Side-chain swaps in a nanobody against ribosomal protein L30e

The target is L30e, a protein of the large (50S) ribosomal subunit, from Candidatus Sysuiplasma superficiale.

Target sequence: MSMDIEGAIKLAVADGKVVMGERSVERCLQKKKAKAVVYASNAPAAAHYSRLRSVRTYRYSGGSVELGAACGKPFSVSVVAITDDSSAQLLGE

The binder is a 119-residue nanobody, numbered sequentially along its chain rather than by an antibody scheme.

Starting sequence: QVKLQESGGGLVQPGGSLRLSCASSVPIFRLFYMGWYRQAPGKQRELVAGILNSGRTAYADSVKGRFTISRDDAKNTVFLQMNSLTTEDTAVYYCNAYREISSRLVKYWGQGTQVTVSS

A model of the two together, with the target as the first chain:
Amino acid sequence: MSMDIEGAIKLAVADGKVVMGERSVERCLQKKKAKAVVYASNAPAAAHYSRLRSVRTYRYSGGSVELGAACGKPFSVSVVAITDDSSAQLLGE
Amino acid sequence: QVKLQESGGGLVQPGGSLRLSCASSVPIFRLFYMGWYRQAPGKQRELVAGILNSGRTAYADSVKGRFTISRDDAKNTVFLQMNSLTTEDTAVYYCNAYREISSRLVKYWGQGTQVTVSS
């Protein structure tokens, strides 16, 4: 994984294709609207996300502060879901 | 300002091929992302293909395996190779780009080029 994950997140945020935070991501997963999940390296639920099989998951190289910044937020974000397929493809395999 | 100019559209028979070009007024390595959208009459504009400045690509399901996006930095141009065309591919095709300015993405559009697939 390379800087492609950060770039894909920034683009998805600009296009309104991201939900942020554990509750929002869980809701998105329950509704089967998540196309990919990206979690911070220090996410409290990292083990849970790494074991998901219903959706592709990606470990972000930075912590929640860095993931929040990639989302354009001044606060920590431990996990995001990407909600459209073409945006999710930019994350890579 | 980034200016984008599409070319290569036209009339083609089903099963045929076209290659679209999108020339940029600025070096494309400075553009965060370039992509192709299309809009058919009475339909919403949809993403067809996109490419990050790193080279990572994405495609709509309807075009996977038939269309290929590529970039040529020396020509400041992004291409869309369209093979095995069907009448459902008939649309105006728009090039777009994002440029990152002060940590924000600014979007730019071309004027569009018509692709018509008809027997």

The target's site is mostly helical and joins two stretches, Met3 to Asp15 and Asp85 to Gly92. It offers hydrophobic surface at Leu11 and Leu90, and charges at Asp4, Lys10, Asp15 and Asp85. All structures and outcomes here come from computation, not experiment.

Each trial makes swaps in the binder and is compared with the parent sequence, the best design so far. The parent carries on unchanged unless a variant improves on it.

How does Arg56→Lys with Tyr98→Arg compare with the parent sequence?

Prediction: It probably underperforms by a wide margin. In the parent, Arg56 in CDR2 forms a salt bridge with the target's Asp4 and rests on Leu90 and Gly92. Tyr98 in CDR3 lies against target Leu11 and hydrogen-bonds to Asp15. The variant has no reliable pose, so its contacts cannot be read.

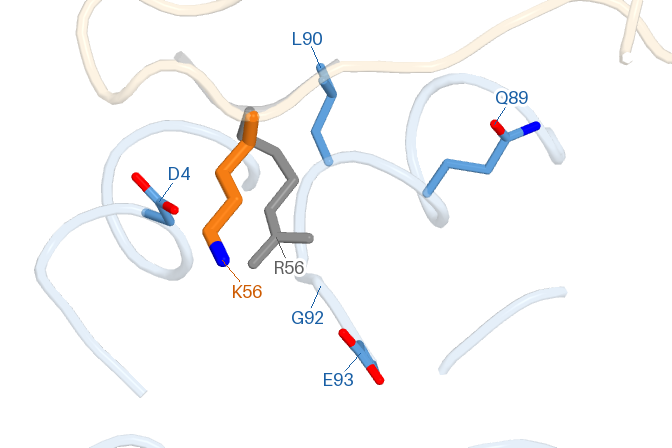
Arg56→Lys laid onto the parent's pose near target Asp4, Leu90 and Gly92, with the old side chain gray, the new one orange and target residues blue. Dashes in these pictures mark polar contacts in a single prediction; the text counts only contacts that most of the models share.

Does Tyr98→Arg alone make the association less stable?

Prediction: Yes, much less stable. Arginine could in principle pair with target Asp15, yet no dependable pose emerges. In this parent, giving up the tyrosine ring on Leu11 for a flexible, charged chain is enough to do the damage.

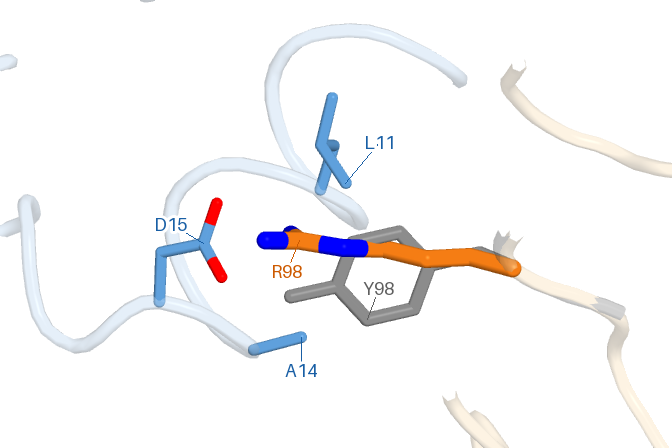
Tyr98→Arg laid onto the parent's pose beside target Leu11, Ala14 and Asp15.

Does Phe32→Tyr with Ala58→Ile favour binding or disfavour it?

Prediction: Disfavours it. In CDR1, Phe32 sits against target Gly7 and Lys10, which tyrosine only grazes. Ile58 in CDR2 meets the same target residues as alanine: Ser86, Gln89 and Leu90. The binder's Arg56 finds new backbone partners, but it and Ser54 lose their bonds to Asp4, and Tyr33 leaves Leu90. Either larger side chain may be disturbing the fit.

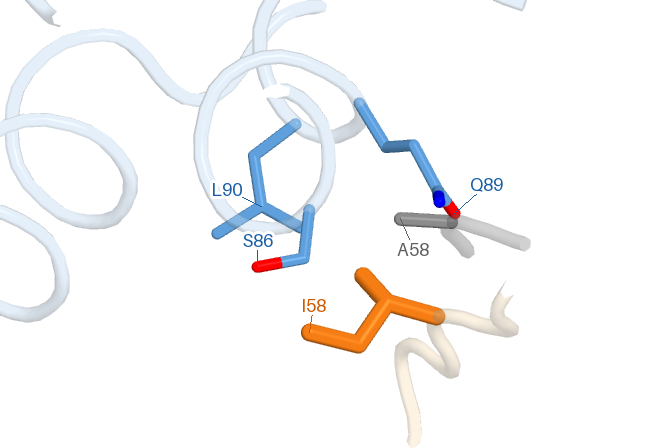
Ala58→Ile beside target Ser86, Gln89 and Leu90.

Would Phe32→Tyr with Tyr98→Arg make the binder better?

Prediction: Probably not; it looks far worse. No trustworthy pose is found. Arg98 already does this alone, so the trial shows only that a hydroxyl added to the ring at 32 does not rescue it.

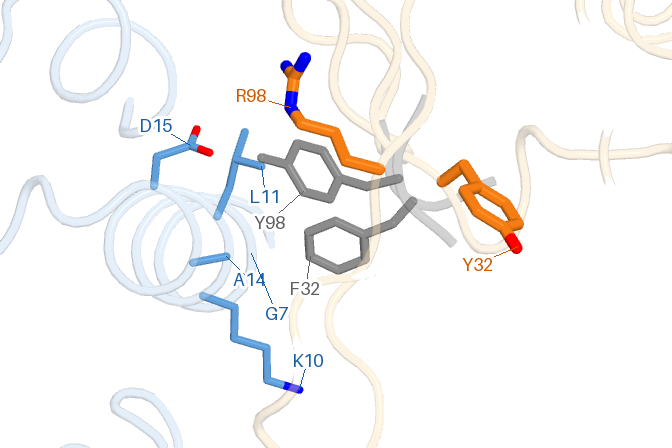
Phe32→Tyr and Tyr98→Arg laid onto the parent's pose along target Gly7, Lys10, Leu11 and Asp15.

Is the Phe32→Leu variant expected to keep, gain or lose binding?

Prediction: Likely to gain binding. Leucine stays on target Gly7 and lets go of Lys10. The binder's Leu52 now reaches Ala8 and Tyr98 presses against Asp15, although the framework's Lys64 loses its salt bridge with Asp85. Glycine leaves a helix surface exposed, and a smaller hydrophobic partner may let the binder settle closer there. Leu32 joins the parent sequence.

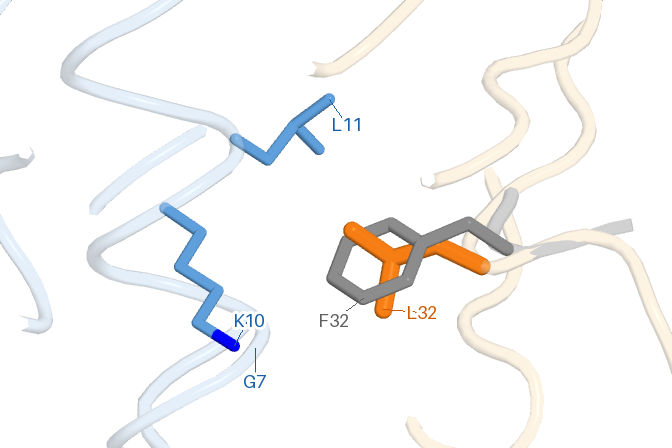
Phe32→Leu beside target Gly7, Lys10 and Leu11.

How does Tyr33→His with Lys107→His compare with the parent sequence?

Prediction: It probably falls far short, and its pose is uncertain. Tyr33 in CDR1 spans target Leu11 and Leu90, while Lys107 in CDR3 only brushes Asp15. The smaller, more polar ring between two leucines is the likelier cause, though the swaps are not separated.

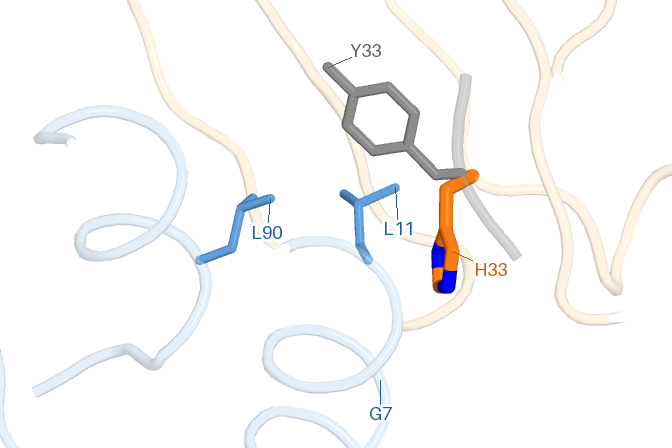
Tyr33→His laid onto the parent's pose near target Gly7, Leu11 and Leu90.

Does Tyr33→Phe with Arg56→His make the association less stable?

Prediction: No, stability is about the same. Phenylalanine covers both target leucines, suggesting that the ring matters more than the hydroxyl. His56 keeps Leu90 and Gly92, adds Leu91 and hydrogen-bonds to the Leu90 backbone, while the binder's Tyr98 packs less against Asp15. Neither swap is kept.

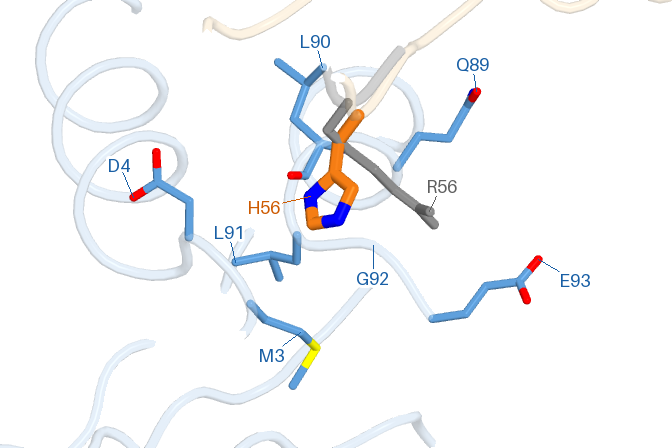
Arg56→His near target Asp4, Leu90, Leu91 and Gly92.

Does Arg56→Thr with Tyr98→Arg favour binding or disfavour it?

Prediction: Favours it. Thr56 keeps only the contact with target Leu90. Arg98 lies along Leu11 and forms a salt bridge with Asp15 in place of tyrosine's hydrogen bond. The binder's Leu32 reaches Leu11 and Lys64 regains Asp85, while Leu105 leaves Ala14.

Arg98 fared badly earlier, so its value evidently depends on context. It now comes with Leu32 and a short, neutral residue at 56, and either may help it fit. Both swaps enter the parent sequence.

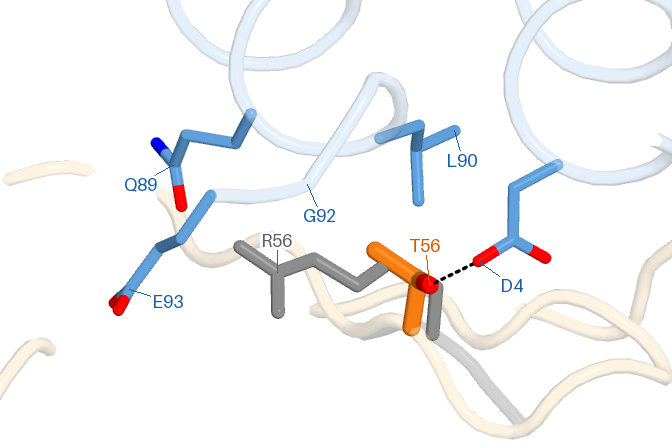
Arg56→Thr near target Asp4, Leu90 and Gly92.

Would Thr56→Tyr with Leu105→Tyr make the binder better?

Prediction: Probably not; it looks much worse. Tyr56 spreads over target Met1 to Asp4 and Gly92, and hydrogen-bonds to the Leu91 backbone. Tyr105 in CDR3 adds Lys10 and Ala14 to leucine's Leu11 contact. But the pose shifts: the binder's Leu47 meets Ser86 and Gln89, while Leu32 loses Leu11, Leu52 loses Leu90 and Ala58 loses Ser86. The bulky rings seem to gain peripheral contacts at the expense of central ones.

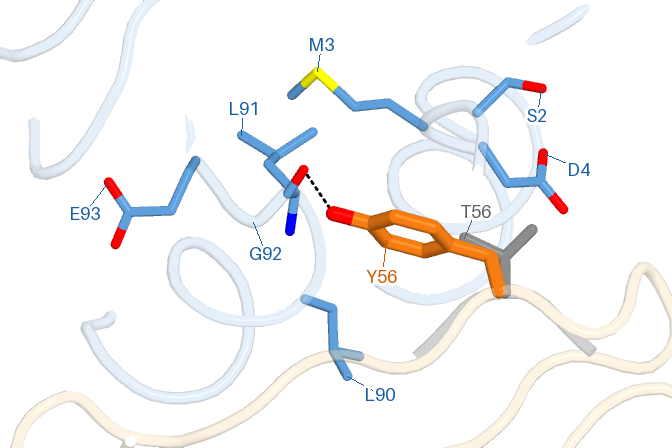
Thr56→Tyr, with the old binder laid onto the new pose, near target Met3, Asp4, Leu91 and Gly92.

Is the Ala58→Gly variant expected to keep, gain or lose binding?

Prediction: Likely to lose binding. Alanine's methyl nestles against target Ser86, Gln89 and Leu90, and glycine hardly reaches them. Removing it probably leaves a small gap and may loosen the backbone.

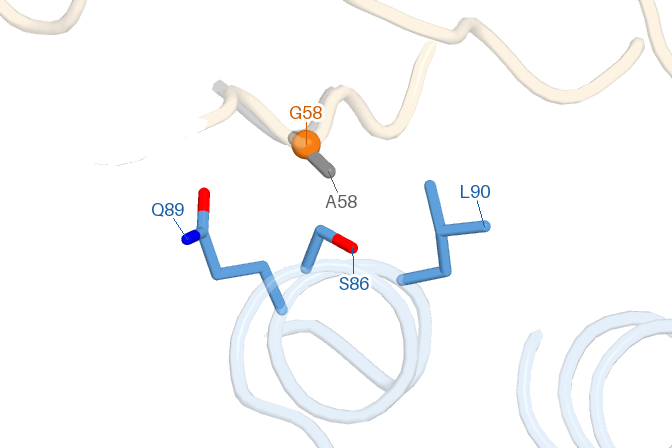
Ala58→Gly beside target Ser86, Gln89 and Leu90.

How does Tyr33→Met compare with the parent sequence?

Prediction: It probably underperforms badly, with no convincing pose. Methionine is hydrophobic but narrow and flexible. Since phenylalanine was tolerated, bridging target Leu11 and Leu90 appears to need a broad, largely nonpolar ring.

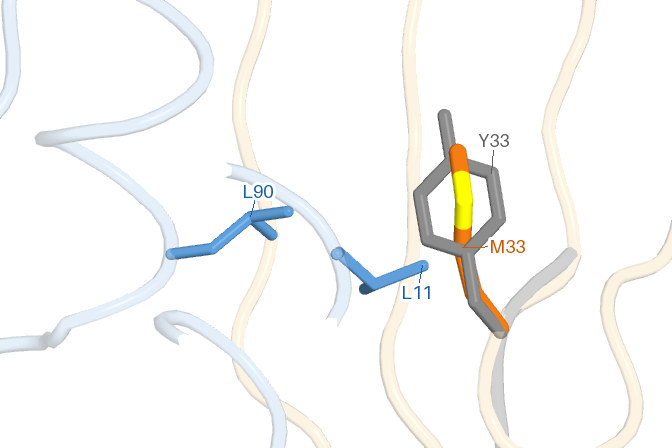
Tyr33→Met laid onto the parent's pose beside target Leu11 and Leu90.

Does Tyr59→Ile with Leu105→Phe make the association less stable?

Prediction: Yes, far less stable. Position 59 in CDR2 bonds to target Gln89 through its backbone, which isoleucine preserves. Phe105 touches Lys10 instead of Leu11. The binder's Glu100 stops packing on Lys10, and Lys64 loses its bridge to Asp85. A ring at 105 may crowd this edge, but it is not tested alone.

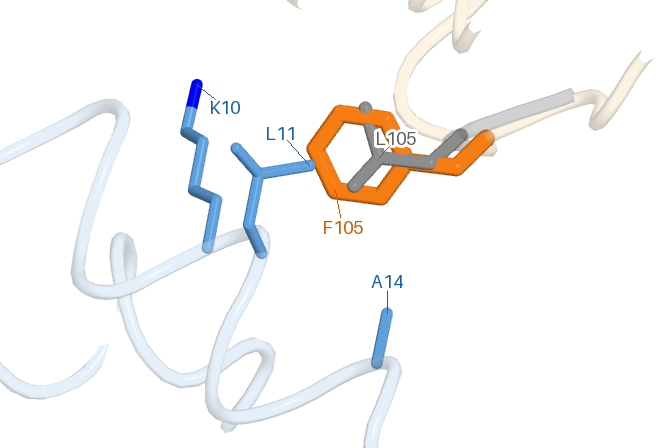
Leu105→Phe beside target Lys10, Leu11 and Ala14.

Does Tyr33→His with Leu105→Val favour binding or disfavour it?

Prediction: Strongly disfavours it. Both swaps shrink side chains that cover target Leu11, and no reliable pose remains. His33 was also in an earlier variant that lost its pose, so valine's share is unknown.

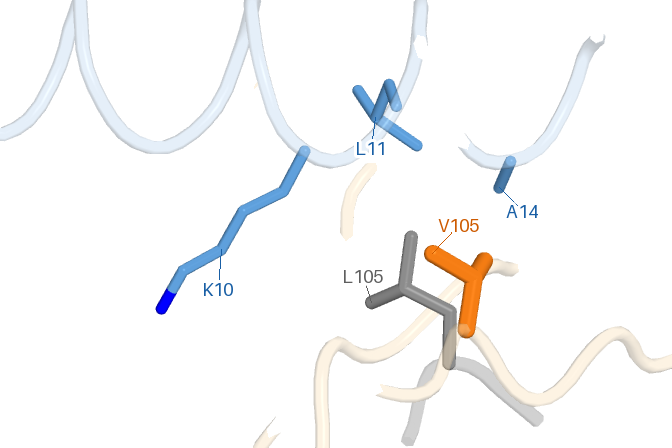
Leu105→Val laid onto the parent's pose beside target Lys10, Leu11 and Ala14.

Would Thr57→Val make the binder better?

Prediction: Probably not; it looks unchanged. Both residues at this CDR2 position merely skim target Gln89 and Leu90, so trading a hydroxyl for a methyl has little to act on.

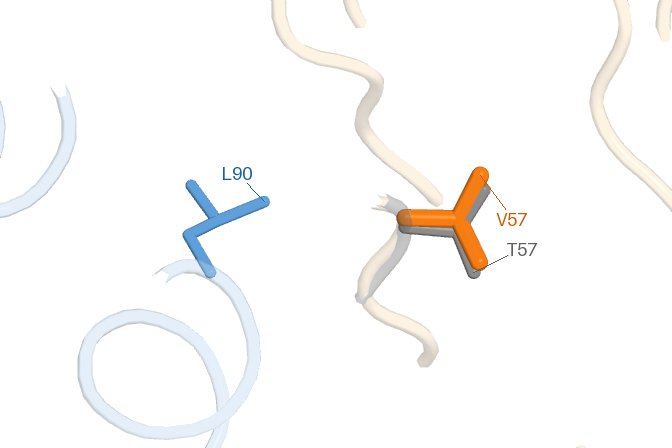
Thr57→Val near target Leu90.

Is the Leu32→Asn variant expected to keep, gain or lose binding?

Prediction: Likely to lose a great deal, with the pose left in doubt. Asparagine is close to leucine in size but polar, and target Leu11, where leucine rests, offers its amide no side-chain partner.

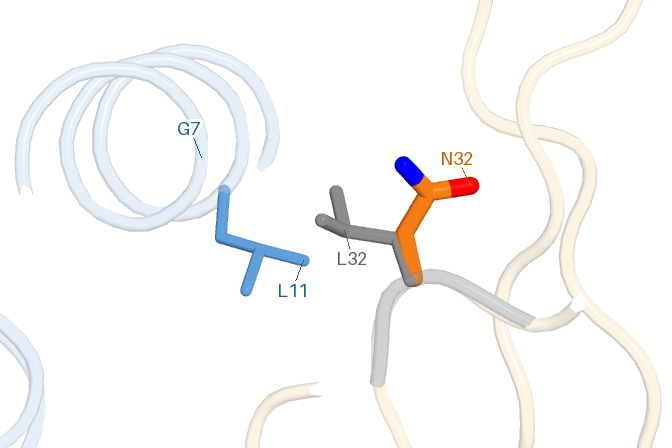
Leu32→Asn laid onto the parent's pose near target Gly7 and Leu11.

How does Ala58→Gly with Tyr59→Met compare with the parent sequence?

Prediction: It probably underperforms. Gly58 again withdraws from target Ser86, Gln89 and Leu90. Met59 keeps the backbone bond to Gln89, and the binder's Leu32 slips off Leu11. The result resembles Gly58 alone, so methionine offers no evident compensation.

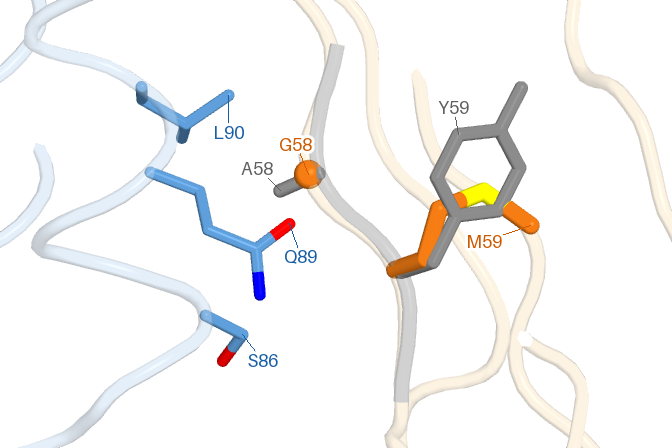
Ala58→Gly and Tyr59→Met beside target Ser86, Gln89 and Leu90.

Does Leu32→Val make the association less stable?

Prediction: Yes, much less stable. Valine makes no lasting contact with the target, and the binder's Glu100 no longer packs against Lys10. Being hydrophobic seems insufficient without leucine's reach toward Gly7 and Leu11.

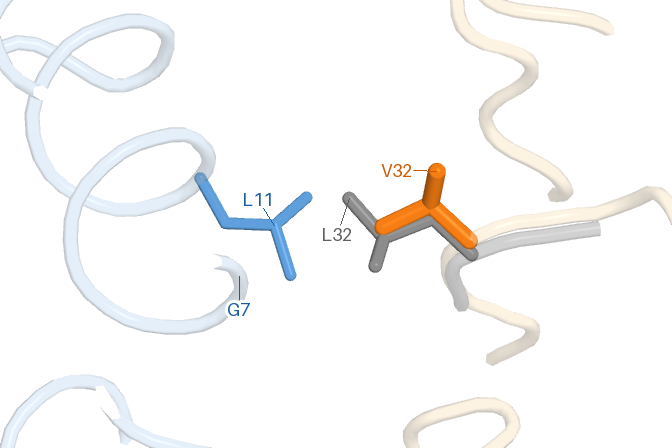
Leu32→Val near target Gly7 and Leu11.

Does Ser54→His with Ala58→Thr favour binding or disfavour it?

Prediction: Favours it. Ser54 in CDR2 only grazes target Asp4, whereas histidine lies against Met3 and Asp4 and bonds to Asp4 through both side chain and backbone. Thr58 stays on Gln89 and Leu90 and adds hydrogen bonds to Gln89 and the Ser86 backbone. The binder's Leu52 and Thr56 also close in on Asp4, though Leu32 leaves Leu11. Both new side chains find polar partners, and the credit cannot be divided. Both are kept.

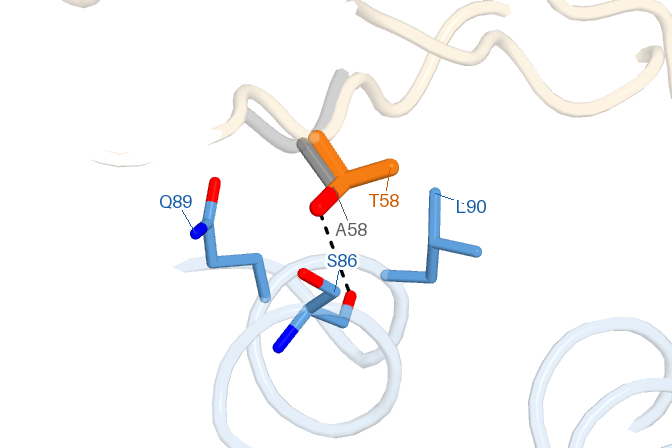
Ala58→Thr beside target Ser86, Gln89 and Leu90.

This variant is the best overall. It carries Phe32→Leu, Ser54→His, Arg56→Thr, Ala58→Thr and Tyr98→Arg, has a confidently modelled interface and is predicted to be far better than the start.

Final sequence: QVKLQESGGGLVQPGGSLRLSCASSVPIFRLLYMGWYRQAPGKQRELVAGILNHGTTTYADSVKGRFTISRDDAKNTVFLQMNSLTTEDTAVYYCNARREISSRLVKYWGQGTQVTVSS

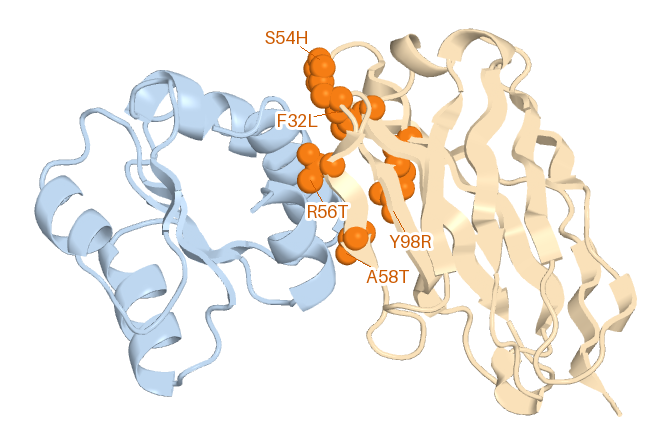
The final complex, with the target pale blue, the binder pale orange and side chains that differ from the start as orange spheres.

The predictions favour a hydrophobic centre with well-placed polar contacts around it. The binder needs tyrosine or phenylalanine at 33 across target Leu11 and Leu90, and does best with leucine at 32 by Gly7. Leu52 and Leu105 extend that packing. In CDR2, the favoured set is His54 and Thr56 bonding to Asp4, with a small hydroxyl-bearing residue at 58 facing Ser86 and Gln89. Arg98, Glu100 and Lys64 pair with target Asp15, Lys10 and Asp85, though Arg98 is favoured only alongside Leu32 and Thr56.

The predictions argue against asparagine or valine at 32, methionine or histidine at 33, and glycine at 58. Large rings at 105 also look risky, though they were tried only with other swaps.